Client: The target is DNA polymerase/3'-5' exonuclease PolX from Verrucomicrobiota, possibly just one domain: MMEKNDIASVLDEIATFMELTGENPFKIRAYSAGARILENMTEDLGEVIASGKLADIPGLGEALVDKITTLRRDGVLPFHQKLKASIPAGLLEVMQIPGSARRRSARSGRSSPSRISRN

The starting antibody Fv, numbered sequentially along each chain, is: VH: QVQLVESGPEMRKPGESLKISCKTSGYSSDDYIIAWVRQLPGKGLQWMGIIDADDGNIRYHPSVQGHVTMSTDSSLTTAYLQWSSLKASDTGIYYCARPDPGKSSGGFLDSWGQGTLVTVSS VL: DIQLTQSPDSLAVSLGERATINCKSSQSLLYSLSQKNYLAWYQHKSGQPPKLLFFWASTRASGVSDRFSGSGSGTDFTLTIDNLQAEDVALYYCQHMSLDYANFGQGTKLEIK

Here is the predicted structure of the unmutated complex.
């Protein structure tokens, strides 16, 4: 079973792929906020899922609940795999290169270039 | 092909409740996303919020946060906008709108309802 | 908070001439990873719902005449209508989309001179 923080990392990666493909900003936000919800959860994720209470958490809609549950159970999410496959391989390599500002900011908590520029 | 049909005009007094509707038809959607946009007398368009039932994303513009509630039915064919207590300043035309399903348009609003006139007066 | 300011508030242009409407954003609308500006233009004619003209600043929506063009990047955007026709009389709005909410500009009224 995939643990909570690894699930959150997958949700963050989905948000990044959605940004790369010009997706609706509200969808991008939903996945990144979902990742923060999981990271900040003090309850045991397995127990919350088993009790059917994951959907009661503000910010987690039916689609995110289903995706989190699938990742917990299966350790892999077809939606994520299909989305990753749609990203040009060269662009994936740039994002994963050590020292990439985007990758380091997502993992280290450093400021990154905003998804929305601020002036 | 996508059609959004809003409920008819409404007349209310301040303090009364109201729920208006936006029914989608002519399309089977893999996403259910509805935005509400209003035009108050003498004013331009104002984005009020968006509900995306697929991802659980409900966002309100700060100017209407806490004053209105957006919802959908369980079959995801009708979106609702409701007030628990109307103000005279709510008088205006209320549009529902959505991005076209299956197209990558960045979430901007391709399809629009005809608008619901809401009149709130003593 | 991202605010959009349109200029002018109104303009009158002769048939067959060019109309130019500007939209300025208080913050950049460019998403760095996609290189897309999340700005749209809408036309709102009396008695009709609004109609999407452009998204991502310069991408034409379906059914929009090639007399219209959208341009700009970052904070400064322009809608241009060439060879103005009577059916172009309308209110025009820019709209941004951010991660949290959206705003319209205040609108620009276009009339025939």

Consultant: All structures and changes in binding here are computed, not measured.

Client: Suppose I say VH D52F impairs recognition of the target. True?

Consultant: True, recognition is predicted to suffer. In CDR-H2, D52 forms a salt bridge with target K27. Phenylalanine lies against target N24, F26 and K27 but cannot pair with the charge, and the added packing apparently fails to compensate. The starting design remains the parent, the best so far.

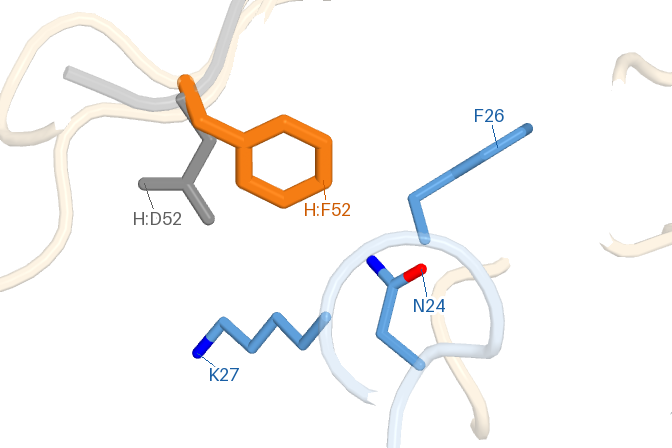
VH D52F with target N24, F26 and K27, showing the old side chain in gray, the new in orange and the target in blue. Here and below, any dashes link polar atoms that lie close in one sampled model; a bond that most other predictions lack is treated as absent in the text.

Client: Does VH R59T cost us any binding?

Consultant: No, predicted binding holds about level. This CDR-H2 arginine rests on target F26, close to the like charge of target R29. Threonine keeps the F26 contact without that charge, and VL L99 gains a backbone hydrogen bond to target R29. Relieving the apparent repulsion brings no clear benefit, so R59 stays.

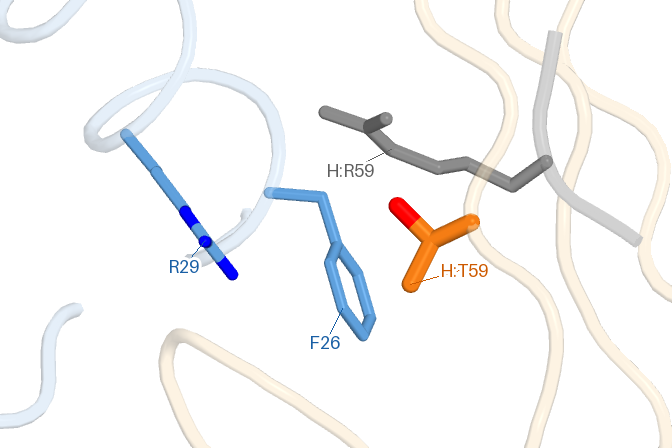
VH R59T beside target F26 and R29.

Client: What is the expected effect of VL Y31W/S98N?

Consultant: It is expected to enhance binding. In CDR-L1, tryptophan keeps tyrosine's contacts with target E19 and P25 and also reaches I28. Position 98 in CDR-L3 only grazes target P25 and F26 either way, while VH R59 now lies against target R29. The larger ring plausibly covers more nonpolar surface, but neither substitution can be credited alone. Both enter the new parent.

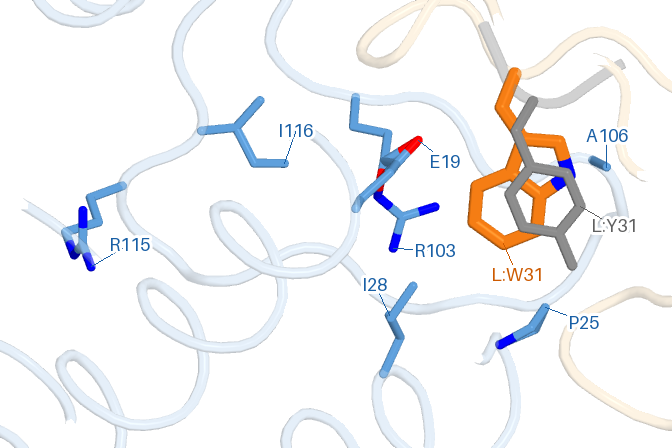
VL Y31W with nearby target residues, including E19, P25 and I28.

Client: Does VL A102W hurt binding?

Consultant: Yes, the prediction is that it hurts. The CDR-L3 alanine hardly reaches target F26. Tryptophan packs against it, but the binder shifts. VH D52 and N57 gain contact with F26 and VH D55 with target G61, while VH W47 loses F26 and VH D54 loses its backbone hydrogen bonds to target E62 and A63. I infer that the bulk disturbs an existing fit. The parent stands.

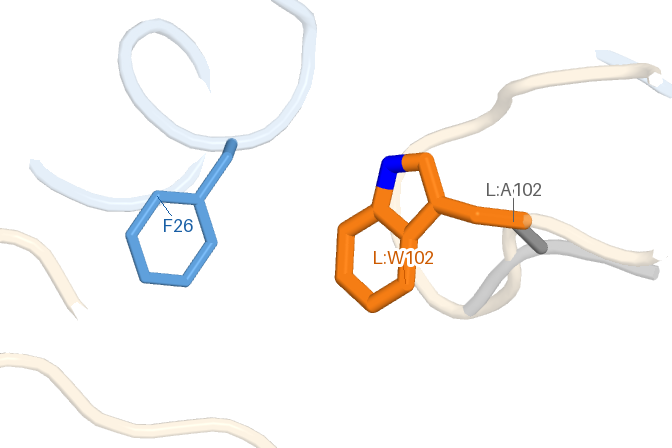
VL A102W next to target F26.

Client: Does VH D52H/VL L33F tend to improve or spoil binding?

Consultant: Neither, by the predictions. VH H52 trades the salt bridge with target K27 for contact with F26. In CDR-L1, F33 keeps leucine's contacts with target E19 and L20 and adds T16 and R102. The backbone bonds to target E62 and A63 pass from VH D54 to VH A53, and D54 hydrogen-bonds to target Y31. These gains may offset the lost bridge, so it is not indispensable. Neither substitution is kept.

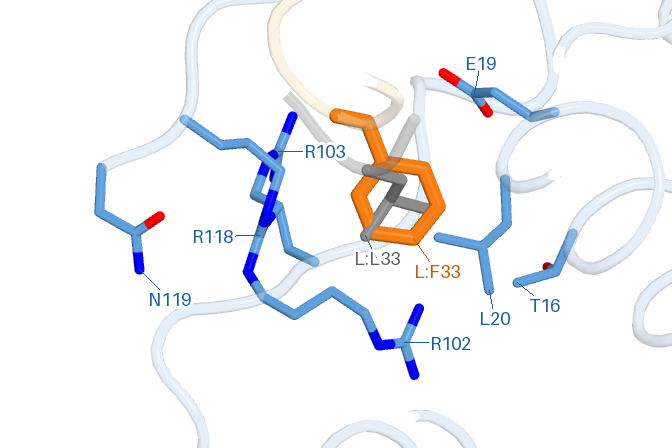
VL L33F with surrounding target residues, including T16, E19, L20 and R102.

Client: VH I33W would impair recognition. True?

Consultant: Not true; modelled recognition stays about steady. The CDR-H1 isoleucine touches target K27, and tryptophan adds F26. As the binder moves, VH D54 loses its backbone bonds to target E62 and A63, and VH D55 leaves target A30 to touch G61 and bond to the A63 backbone. It looks like an even trade, and the parent is unchanged.

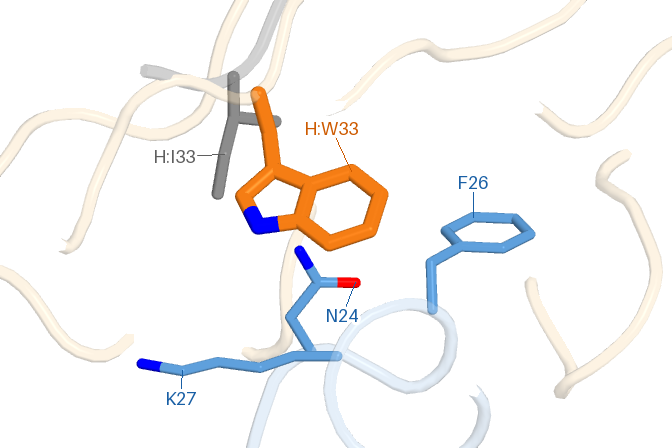
VH I33W near target N24, F26 and K27.

Client: Do we lose any binding with VH N57T/VL K36S?

Consultant: Yes, a loss is predicted. In CDR-H2, N57 only brushes target A30, whereas threonine sits on F26. In CDR-L1, K36 rests on target G22, and the shorter serine finds no lasting contact. The binder shifts: VH S104 and G106 bond to the target backbone at T21 and G22 respectively, but VL Y38 loses its G22 bond, VL S34 leaves target L20, and VH D54 loses its bond to target E62. A disturbed CDR-L1 fit may be responsible, though either substitution could cause it. Both are dropped.

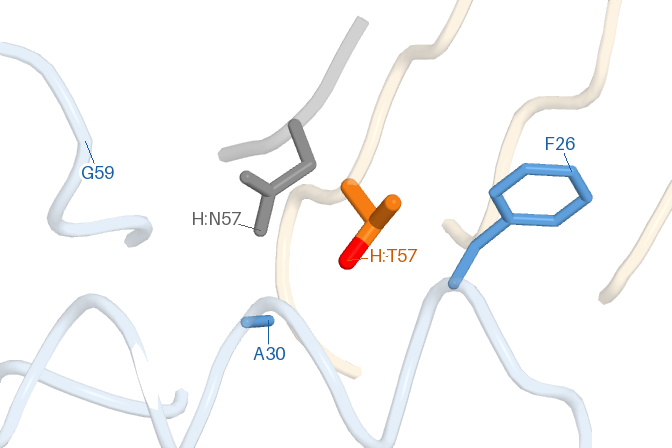
VH N57T with target F26, A30 and G59.

Client: In short, what should I expect from VL S34K/N98M?

Consultant: Expect greatly diminished binding. In the parent, VL S34 of CDR-L1 sits against target L20, and VL N98 skims target P25 and F26. This candidate has no reliable predicted pose, so contacts cannot explain the drop. Both positions receive longer side chains, and crowding is only a guess. We keep the parent.

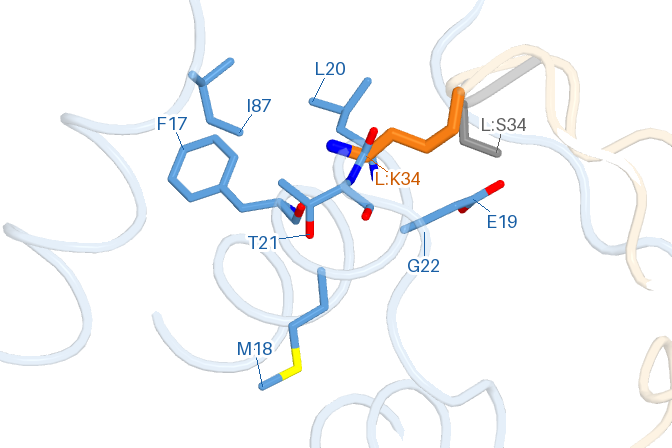
VL S34K laid onto the parent's pose, with target residues including E19, L20, T21 and G22.

Client: Does VH D54R hurt?

Consultant: No, computed binding is essentially unchanged. Both residues bond backbone to backbone with target E62 and A63. Those bonds do not use the side chain, which probably explains why this CDR-H2 position tolerates a charge reversal. D54 stays.

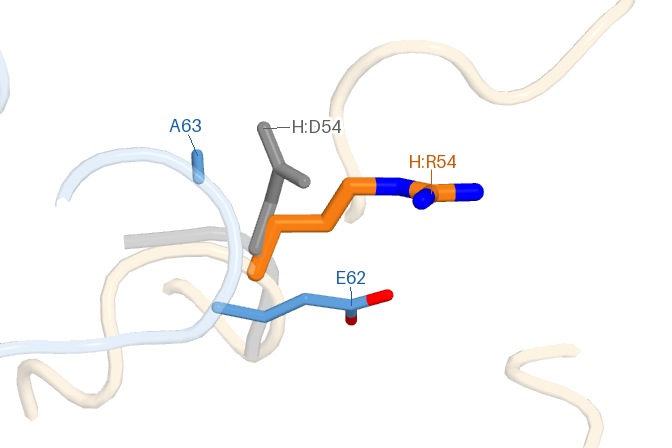
VH D54R alongside target E62 and A63.

Client: Would VL N98R improve binding or spoil it?

Consultant: It is predicted to spoil it badly. Where asparagine scarcely meets target P25 and F26, arginine makes a backbone hydrogen bond to R29. But the binder moves, separating VH R59 from target R29, VL S34 from target L20, and VL Y38's ring from target G22. Together with the methionine candidate, this suggests that long side chains fit poorly here, though only arginine is tested alone. N98 remains.

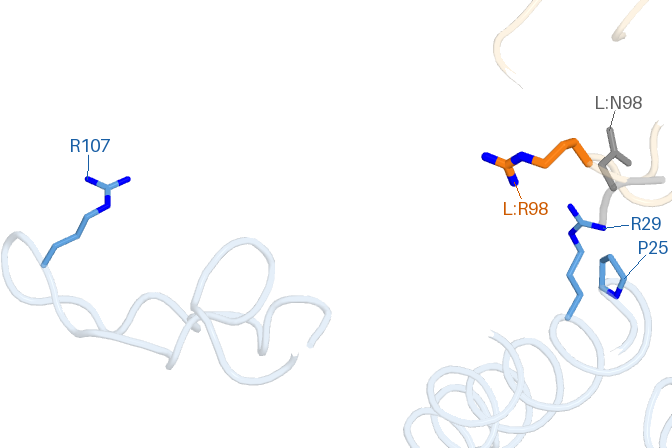
VL N98R with target P25, R29 and R107.

Client: True or false: VH G106S/VL S34R impairs recognition?

Consultant: True, and severely, according to the prediction. In the parent, VH G106 of CDR-H3 lightly skirts target G22 through P25, and VL S34 touches target L20. No dependable pose emerges to explain the loss. A long, positive residue at VL 34 is again suspect, but replacing glycine could also restrict the VH loop. Neither is carried forward.

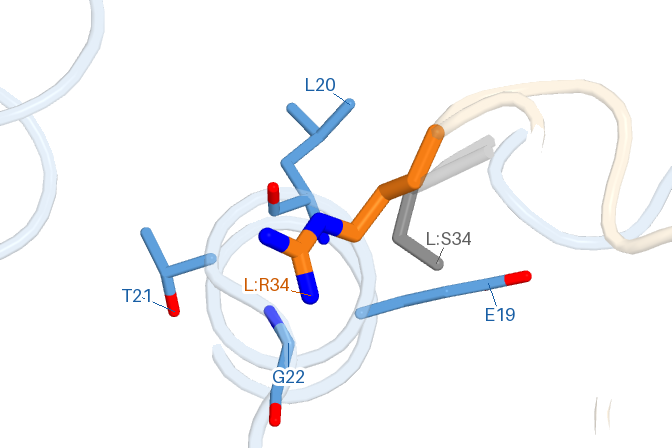
VL S34R near target E19, L20, T21 and G22.

Client: Does VH N57Y/VL M97A cost us anything?

Consultant: Yes, modelled binding falls. VH Y57 goes well beyond asparagine's faint contact with target A30, packing against K27 and A30 and bonding to the F26 backbone. In CDR-L3, alanine still touches target P25 and F26, with less nonpolar surface than methionine. The pose changes, and VH D55 loses target A30 while VH R59 loses F26. Either the smaller VL side chain or the displacement could outweigh the new contacts. The parent stands.

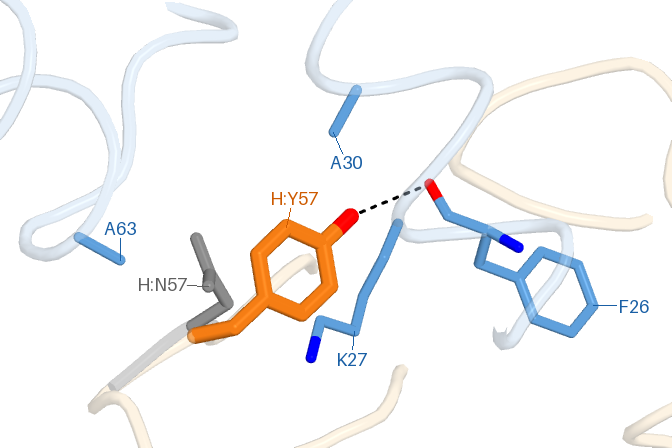
VH N57Y with target F26, K27, A30 and A63, the old binder laid onto the new pose.

Client: What is the expected effect of VH D31E/VL Y38H?

Consultant: It is expected to diminish binding. In CDR-H1, D31 is just within reach of target K27, while glutamate ends up near the like charge of target E23. In CDR-L1, Y38 bonds to the target backbone at G22 and E23 and packs on G22 and P25; the shorter histidine merely grazes P25. The binder shifts, and VH D54 loses its bonds to target E62 and A63. Repulsion and the lost tyrosine contacts may both contribute. We keep neither substitution.

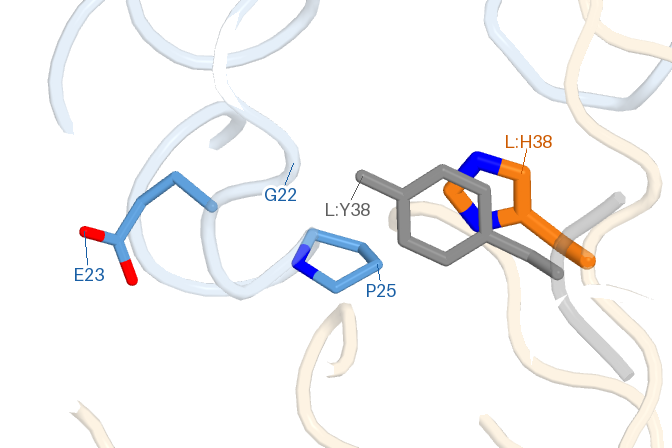
VL Y38H facing target G22, E23 and P25.

Client: Does VL L99M hurt binding?

Consultant: No, it is predicted to help. This CDR-L3 methionine keeps leucine's packing on target P25, I28 and R29 and adds a backbone hydrogen bond to R29. The binder adjusts, giving up the VH D54 bond to target E62 and the VH R59 contact with R29. The unbranched, flexible side chain may settle more easily; the new bond is unlikely to be the whole reason, since it also appears with VH R59T without benefit. This candidate becomes the parent.

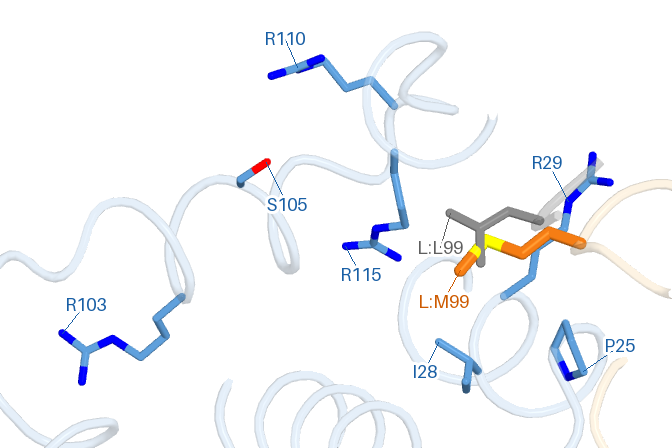
VL L99M among target residues including P25, I28 and R29.

Client: Which design is best overall?

Consultant: The one carrying VL Y31W/S98N/L99M. Its predicted binding is far better than the starting design's, with moderate confidence in the interface. Its sequence is: VH: QVQLVESGPEMRKPGESLKISCKTSGYSSDDYIIAWVRQLPGKGLQWMGIIDADDGNIRYHPSVQGHVTMSTDSSLTTAYLQWSSLKASDTGIYYCARPDPGKSSGGFLDSWGQGTLVTVSS VL: DIQLTQSPDSLAVSLGERATINCKSSQSLLWSLSQKNYLAWYQHKSGQPPKLLFFWASTRASGVSDRFSGSGSGTDFTLTIDNLQAEDVALYYCQHMNMDYANFGQGTKLEIK

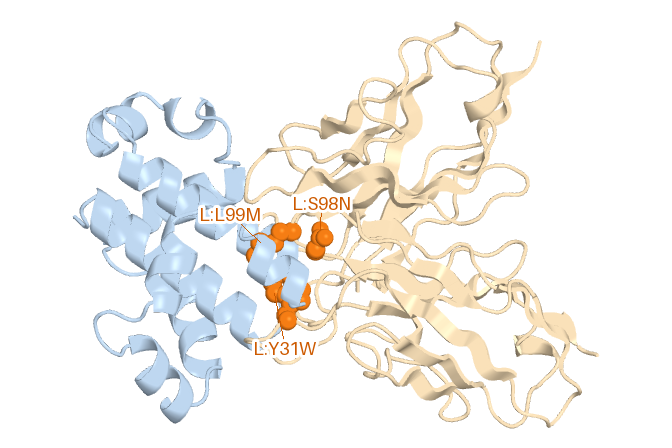
The final complex, with the target in pale blue, the binder in pale orange and the changed side chains as orange spheres.

Client: What does this target want from a binder?

Consultant: The predictions favor nonpolar cover for target P25, F26 and I28. VH W47, I50 and R59 and VL M97 surround F26, while tryptophan at VL 31 covers E19 and P25, and methionine at VL 99 spans P25, I28 and R29. Acidic partners suit the neighboring positive charges: VH D52 and D54 for target K27, and VL D100 for target R29.

The exposed target backbone matters too. Tyrosine at VL 38 bonds to G22 and E23, with VL W56 and K36 also meeting G22. VH A53 through D55 pair with target G61 through L64 mainly through their own backbone, leaving some freedom of side chain.

The predictions argue against arginine at VL 98, tryptophan at VL 102 and phenylalanine at VH 52. Less certainly, because the evidence comes from paired substitutions, they discourage long positive residues at VL 34 and shorter ones at VL 36, 38 and 97. Above all, they disfavor added bulk that wins a local contact by displacing the rest of the interface.